Side-chain changes in an antibody Fv against regulatory protein zeste

The target, regulatory protein zeste from Rhipicephalinae (possibly a single domain of it): MEKKKINFSEEERAVLLDLLSRHRSVVENKRTDAASASRKRDSWKKIEDEFNSRHNVTPRKWTQLKKCWENMKDKWRRRNAEDMRERFATGGGTPPSSEMTDELQRVGDIASHMAVRLPNP

The starting Fv: VH: EVQLVESGGGLVQPGGSLRLSCAASGFTSSFEDMHWVRQAPGKGLEWVARIYSPNGNTRYADSVKGRFTISADTSKNTAYLQMNSLRAEDTAVYYCARISLLPLSSDSDNFYWGQGTLVTVSS VL: DIQMTQSPSSLSASVGDRVTITCRASQDLSFLGNNALAWYQQKPGKAPKLLIYWANKLQSGVPSRFSGSGSGTDFTLTISSLQPEDFATYYCQQYLVVPTTFGQGTKVEIK

This is the structural model for those sequences.
Amino acid sequence: MEKKKINFSEEERAVLLDLLSRHRSVVENKRTDAASASRKRDSWKKIEDEFNSRHNVTPRKWTQLKKCWENMKDKWRRRNAEDMRERFATGGGTPPSSEMTDELQRVGDIASHMAVRLPNP
Amino acid sequence: EVQLVESGGGLVQPGGSLRLSCAASGFTSSFEDMHWVRQAPGKGLEWVARIYSPNGNTRYADSVKGRFTISADTSKNTAYLQMNSLRAEDTAVYYCARISLLPLSSDSDNFYWGQGTLVTVSS
Amino acid sequence: DIQMTQSPSSLSASVGDRVTITCRASQDLSFLGNNALAWYQQKPGKAPKLLIYWANKLQSGVPSRFSGSGSGTDFTLTISSLQPEDFATYYCQQYLVVPTTFGQGTKVEIK
Repeated sequence: MEKKKINFSEEERAVLLDLLSRHRSVVENKRTDAASASRKRDSWKKIEDEFNSRHNVTPRKWTQLKKCWENMKDKWRRRNAEDMRERFATGGGTPPSSEMTDELQRVGDIASHMAVRLPNP
Repeated sequence: EVQLVESGGGLVQPGGSLRLSCAASGFTSSFEDMHWVRQAPGKGLEWVARIYSPNGNTRYADSVKGRFTISADTSKNTAYLQMNSLRAEDTAVYYCARISLLPLSSDSDNFYWGQGTLVTVSS
Repeated sequence: DIQMTQSPSSLSASVGDRVTITCRASQDLSFLGNNALAWYQQKPGKAPKLLIYWANKLQSGVPSRFSGSGSGTDFTLTISSLQPEDFATYYCQQYLVVPTTFGQGTKVEIK
């Protein structure tokens, strides 16, 4: 029987982003040493368990959740690149594009190096 | 109008079996996250079982594991609870319910309870 | 599993009194700025009736004397001016995770 991939729903992506924000300091750590890698895997397994305990989700493996996260980050990065190209096309003036969606803003808040440096709330 | 209607309750002897049905109407085909919740006479609400019909994922309370089976027929918008090896402590009103909201919804339209069906397990 | 504890288990009050019922969750119920907590009223022989969802949102058709408050793990149902028809048992429910769980109930009796 041929298996069909189930795309992540908007609701499922919201659950994943909520969980990622709770694990941000480990999941988005840039260190690559063995201790950091082990902590990242442990955090992804916790995210898997917490995701699968929520209502209205299709159960997923942590590798699927990680792929979904990488895809969301890629979308966020592409939107930033489009904004930069539009600025150069207009002579470095006002950004021309519409505001990022709420979802993309959450992605940026979790992934951004600059957001990590900012003062507390 | 959205409705959940339970049926199949009755009097049964210990060790017996019953099958409960929960017919949903007025839903737009979203017969997804369905639960059975029971209430023994004079007692509180106890969650029993859950089915997420898009993938058939099920969960059960420890008190009913191995004896009860939840299922769904999405073509009929109906959920079922097969109850085997019934015990006196299973005596309760059994409600089917949609009792959770979608994560992004602020609307209560997904909170629905049936009126319940009584199961009495007695000699 | 998330355990839900209500207080008090019962109370007796007069018409016109302000009544508060508390509910404590064993884990944080927050989700994207909201809390996955509902309050129900149940009268004998009837199914539970939803009063409050997302901790503080009043269900359509529910009198405005009912209100919910709280966040994280601590929640309160308030009846600002108790009426004779408010004689019932009240339950809190968390719906963040499966299994969904309920408090043990608070029985409100009119003096």

The site combines a helical surface bearing E10, E11, A14, V15, D18 and R22 with a stretch from S53 to V57 that runs from a helix into a loop. CDR-H3 and CDR-L1 meet the helix, while CDR-H1, CDR-H2 and CDR-L3 meet the other stretch. Antibody residues are marked VH or VL and numbered sequentially along each chain; unmarked residues are the target's.

Every structure and effect described here is predicted, and none is measured. Each design is built on and compared with the baseline, the best design so far, initially the starting Fv.

Design 1. VH N57R + VL L32W. VH N57 has no stable contact, while VL L32 rests against A14, D18 and R106. Predicted binding is greatly reduced, and both changes are dropped. No reliable complex emerges. Tryptophan may be too bulky beside the helix, but the arginine could also be responsible.

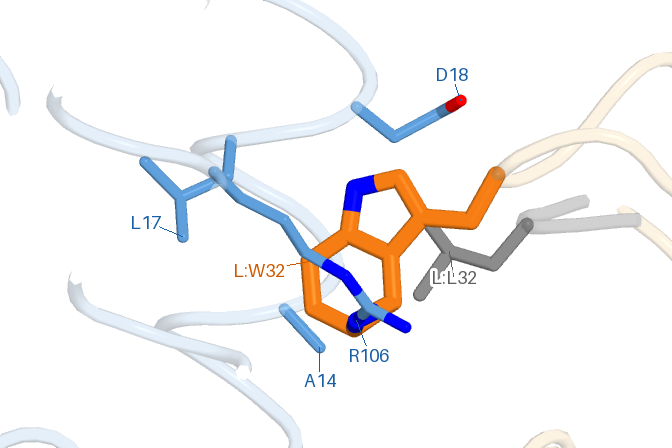
VL L32W near A14, D18 and R106, with the old side chain gray, the new one orange and target residues blue. The close-ups each come from a single predicted structure, whose polar contacts are dashed; only those that persist from model to model count as bonds in the text.

Design 2. VH S100P + VL L96D. The serine grazes N56, and the leucine lies against R54. The modelled interaction gets much weaker, so the baseline stands. Although aspartate could in principle pair with R54, the Fv finds no dependable position. Lost leucine packing or a proline-constrained CDR-H3 could explain this.

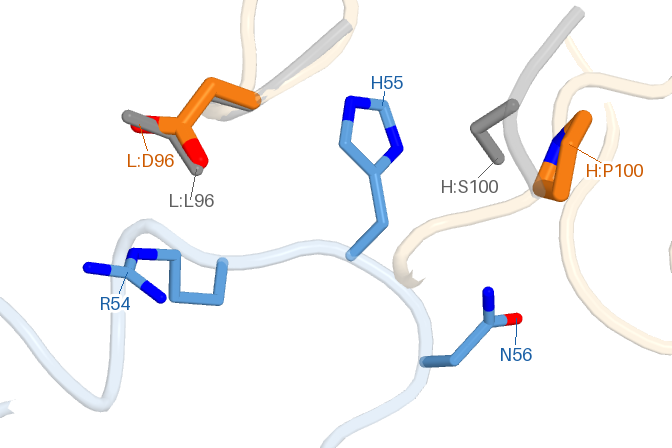
VL L96D + VH S100P near R54, H55 and N56, overlaid on the baseline's pose.

Design 3. VH D33T + VL V97E. VH D33 hydrogen-bonds to H55; VL V97 contacts S53 and bonds to H55 through its backbone. Predicted affinity decreases sharply, and neither change is kept. The binding geometry becomes uncertain, possibly because two neighbors of H55 are disturbed at once.

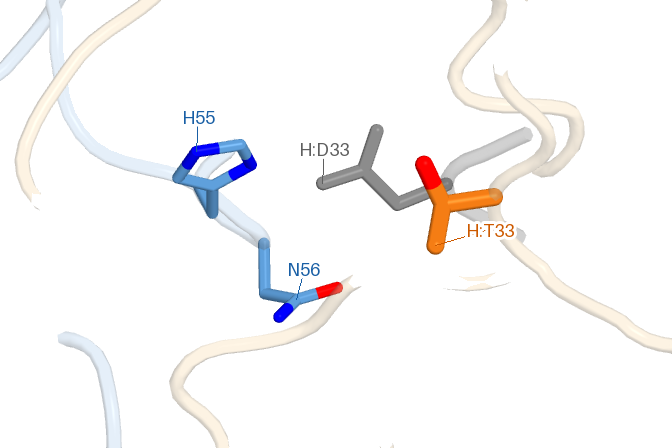
VH D33T beside H55 and N56, superimposed on the baseline's pose.

Design 4. VH L104F + VL P99S. The leucine, in CDR-H3, packs against E10, and the proline has no lasting contact. Predicted binding is improved, and this becomes the baseline. VH F104 spans E10 and E11, while VL S99 stays off the target. Elsewhere, VH R59 and VL V98 gain packing with S53 and the VL D28 backbone bonds to R22, though VL L32 leaves D18. The ring plausibly covers more of the glutamates' nonpolar stems, but the serine may help by relaxing CDR-L3.

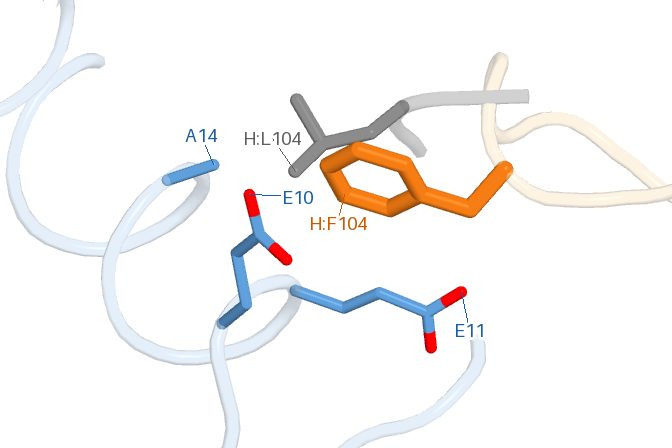
VH L104F with E10, E11 and A14.

Design 5. VH S105R + VL F31Y + VL V98L. VH S105 makes no regular contact. VL F31 covers A14, V15 and D18, and VL V98 sits against S53 and H55, with a backbone-to-backbone hydrogen bond to S53. The modelled interaction gets far weaker; all three are discarded. No trustworthy complex remains to inspect. A hydroxyl may suit the A14–V15 patch poorly, or leucine may crowd the loop.

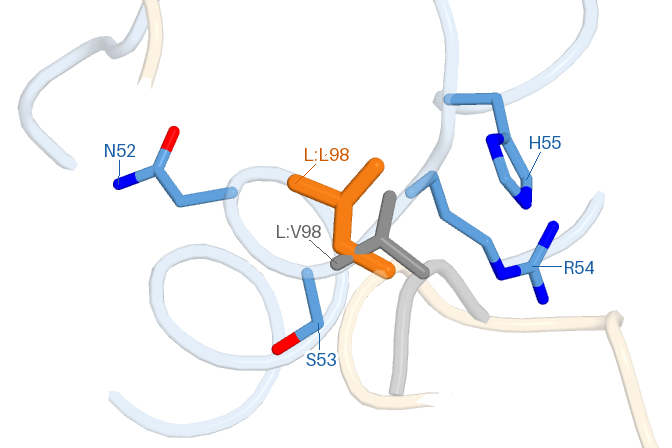
VL V98L beside N52, S53, R54 and H55.

Design 6. VH L101W + VL V98F. Both original residues pack against H55, and the valine also holds S53. Predicted affinity decreases, leaving design 4 as the baseline. The tryptophan only brushes H55 and N56. VL F98 keeps its S53 contacts but loses H55, and VH R59 loses S53. Two large rings may be more than the space around H55 allows.

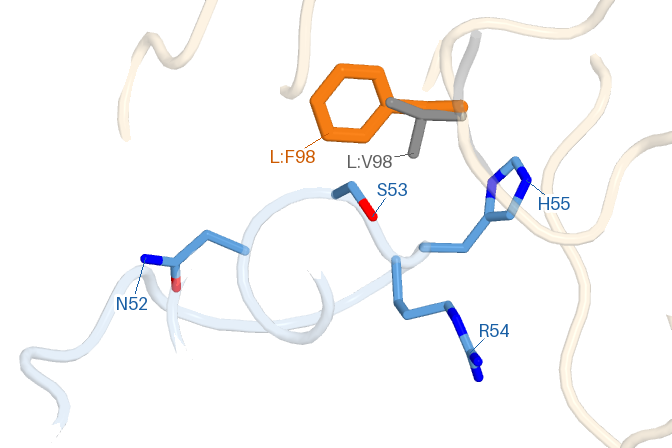
VL V98F beside N52, S53, R54 and H55.

Design 7. VH L101W. The leucine beside H55 is now replaced alone. Predicted affinity increases, and the change is carried forward. VH W101 packs against H55, hydrogen-bonds to E11 and bonds to N56 through its backbone. Indole offers a broad face and a hydrogen-bond donor, which probably lets it bridge the two parts of the site. The comparison points to VL V98F as the liability in design 6, at least alongside this tryptophan.

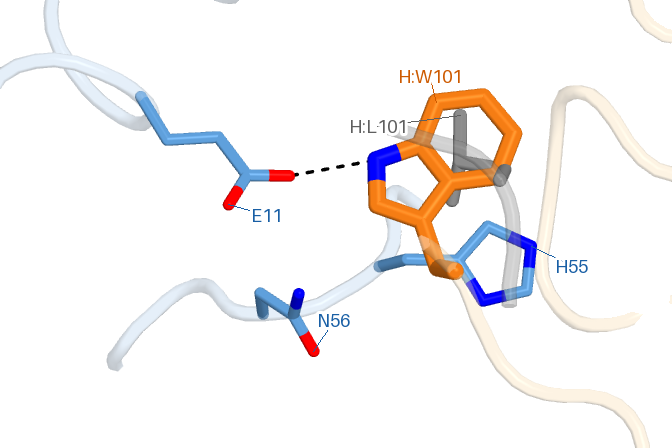
VH L101W with E11, H55 and N56.

Design 8. VH R50Y + VH R59S + VL V97T. VH R50 skims H55 and N56, VH R59 bonds to the N52 backbone and contacts S53, and VL V97 also contacts S53. Predicted binding is reduced, so design 7 remains the baseline. The tyrosine bonds to the N56 backbone and the threonine retains S53, but the serine appears too short to reach the target. VH D33 and VH W101 also lose their hydrogen bonds to it, and new VL contacts seemingly fail to compensate.

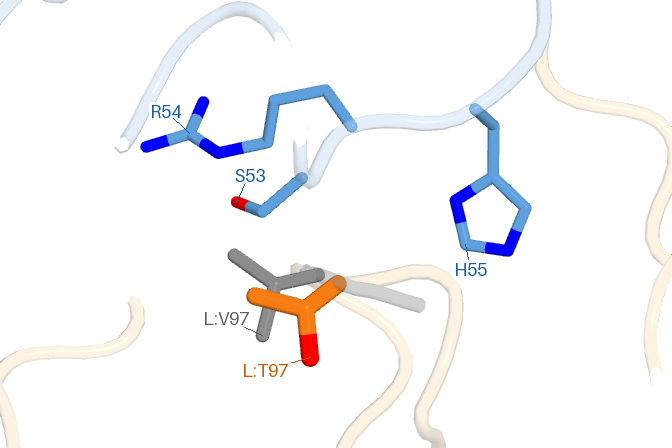
VL V97T near S53, R54 and H55.

Design 9. VH D33S + VH Y52I + VL Y95G. The aspartate bonds to H55, as does the VL Y95 backbone, while VH Y52 just reaches N56. The modelled interaction gets weaker, and the set is rejected. Glycine preserves the backbone bond, but serine only grazes N56 and isoleucine V57. Despite some added helix packing, the bonds from VH W101 to E11 and VL D28 to R22 disappear. Smaller side chains may leave the binding loops less well supported.

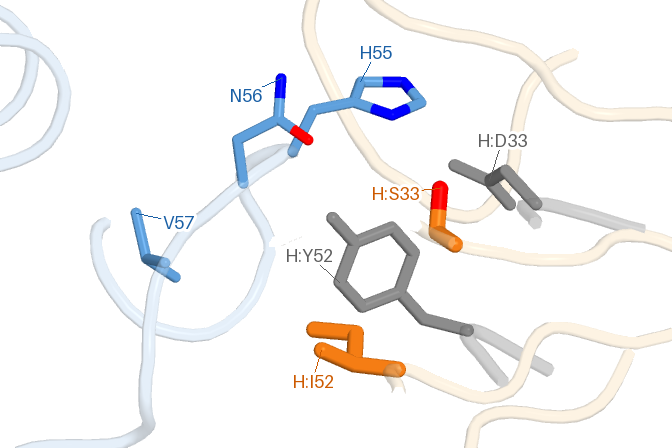
VH Y52I + VH D33S near H55, N56 and V57.

Design 10. VH D33M + VH R50Q. The aspartate's partner is H55, and the arginine lightly touches H55 and N56. Predicted affinity decreases substantially; the baseline is retained. Methionine packs against H55 without a hydrogen bond, glutamine makes no stable contact, and VH W101 loses its E11 bond. Removing two charges may unsettle the polar surroundings of H55, though these contacts hardly explain so large a drop.

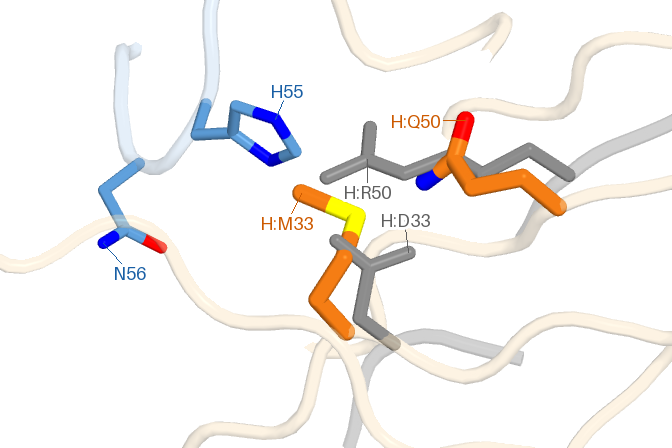
VH D33M + VH R50Q with H55 and N56.

Design 11. VH P103V. This CDR-H3 proline rests against E11. With valine, predicted binding is reduced, so proline stays. The valine scarcely reaches E11, and the bond from VH W101 to E11 is lost. Proline restricts backbone rotation and probably holds the loop in a shape that fits the helix.

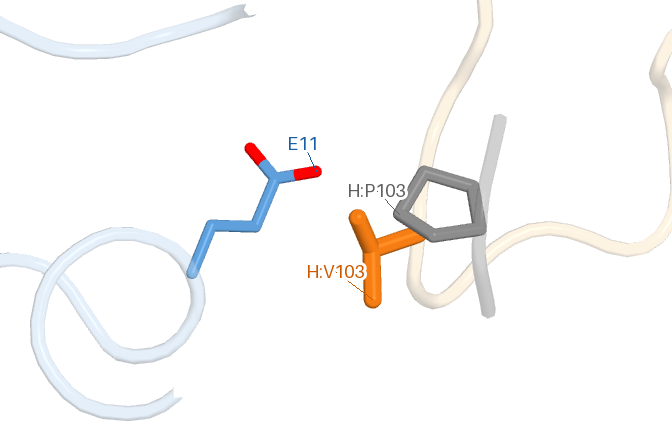
VH P103V beside E11.

Design 12. VH P103V + VL G33S. The same proline beside E11 is replaced, together with a CDR-L1 glycine that has no steady contact. Again the modelled interaction gets weaker, and the baseline holds. The serine gains no partner and the same E11 contacts fade, suggesting that the valine still accounts for the loss.

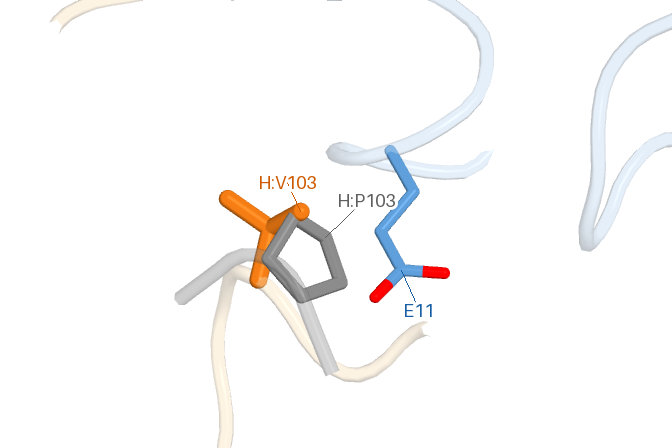
VH P103V and the neighboring E11.

Design 13. VH N55E + VH P103Y. The asparagine brushes V57, and the proline packs against E11. Predicted affinity decreases, and neither change is adopted. Glutamate only skims T58, and VH D33 loses its H55 bond. Tyrosine does keep the E11 packing, which fits the idea that proline contributes shape as well as contact, although the glutamate may share the cost.

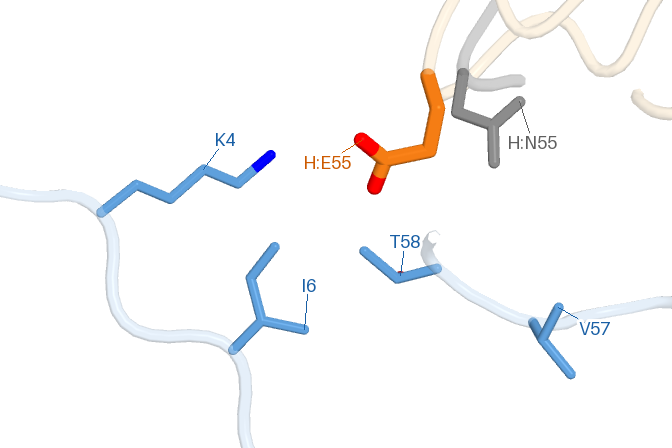
VH N55E near K4, I6, V57 and T58.

Design 14. VH M34I + VL F31L + VL V97R. The methionine has no regular target contact, the phenylalanine covers A14, V15 and D18, and the valine contacts S53. Predicted binding is severely reduced, and design 7 stays in place. No credible arrangement is found. Leucine may cover the helix less well than a ring, or a long charged side chain may not fit beside S53.

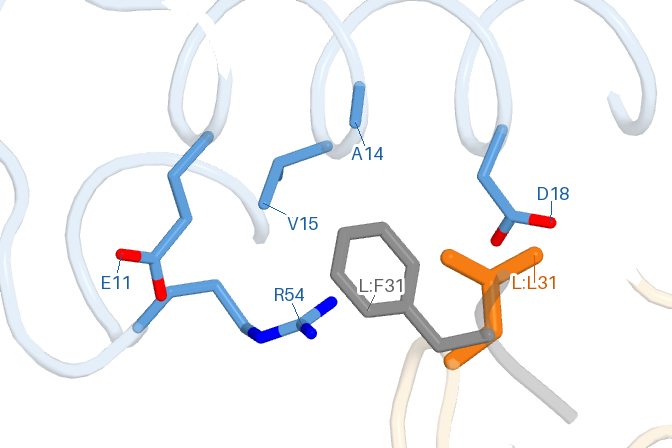
VL F31L with E11, A14, V15, D18 and R54.

Design 15. VH L102R + VH S105Y + VL Y95F. Neither VH residue has a stable contact in the baseline, and VL Y95 bonds to H55 through its backbone. The modelled interaction gets stronger, making this the new baseline. VH R102 lies along E11 and forms a salt bridge, VH Y105 grazes E11, and VL F95 keeps the backbone bond. VH F104 gains A14, while the bonds from VH D33 to H55 and VH W101 to E11 are lost, so neither seems indispensable. Charge pairing is a plausible source of the gain, but no change is tested alone.

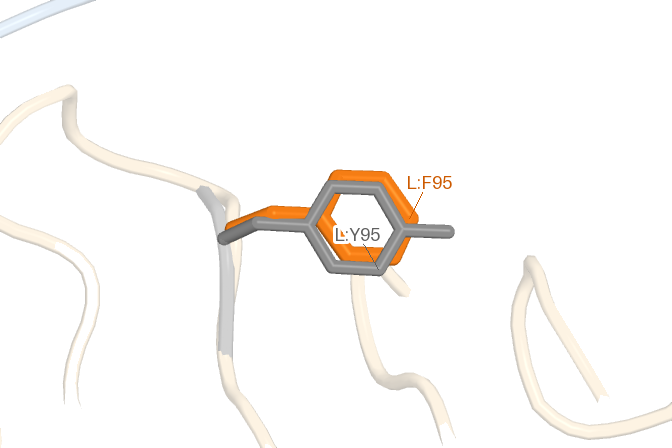
VL Y95F, with no target residue close enough to be drawn.

Design 15 is the best overall, with a confidently modelled interface and predicted binding greatly improved over the start. It carries VH L101W + VH L102R + VH L104F + VH S105Y + VL Y95F + VL P99S.

Its sequence: VH: EVQLVESGGGLVQPGGSLRLSCAASGFTSSFEDMHWVRQAPGKGLEWVARIYSPNGNTRYADSVKGRFTISADTSKNTAYLQMNSLRAEDTAVYYCARISWRPFYSDSDNFYWGQGTLVTVSS VL: DIQMTQSPSSLSASVGDRVTITCRASQDLSFLGNNALAWYQQKPGKAPKLLIYWANKLQSGVPSRFSGSGSGTDFTLTISSLQPEDFATYYCQQFLVVSTTFGQGTKVEIK

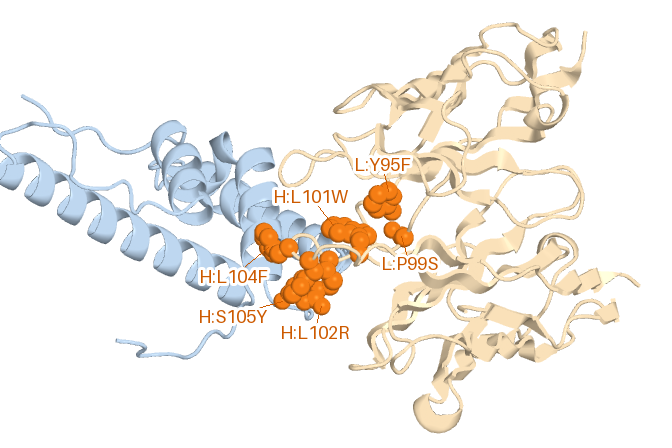
The whole final complex, with the target pale blue, the Fv pale orange and side chains that differ from the start as orange spheres.

Against this target, the predictions favor a CDR-H3 that covers E10, E11 and A14 and reaches across to H55. Tryptophan at VH 101 and proline at VH 103 have the most direct support, from single changes. Phenylalanine at VH 104 and a positive arginine at VH 102, facing E11, also fit, though each arrives with other changes. In CDR-L1, the favored arrangement keeps VL F31 over A14, V15 and D18 and VL L32 against A14, while the backbones of VL D28 and VL S30 bond to R22.

Around S53 to H55, the predictions favor nonpolar side chains of modest size, VL L96, VL V97 and VL V98, with backbone hydrogen bonds from VL 95 and VL 98 and the long reach of VH R59 to N52. They disfavor replacing VH P103 or enlarging VL V98. Charges at VL 96 or VL 97, and replacements of VL F31, VH D33 or VH R50, also appear only in designs with weaker predicted binding, but always in combination, so those cautions are less certain.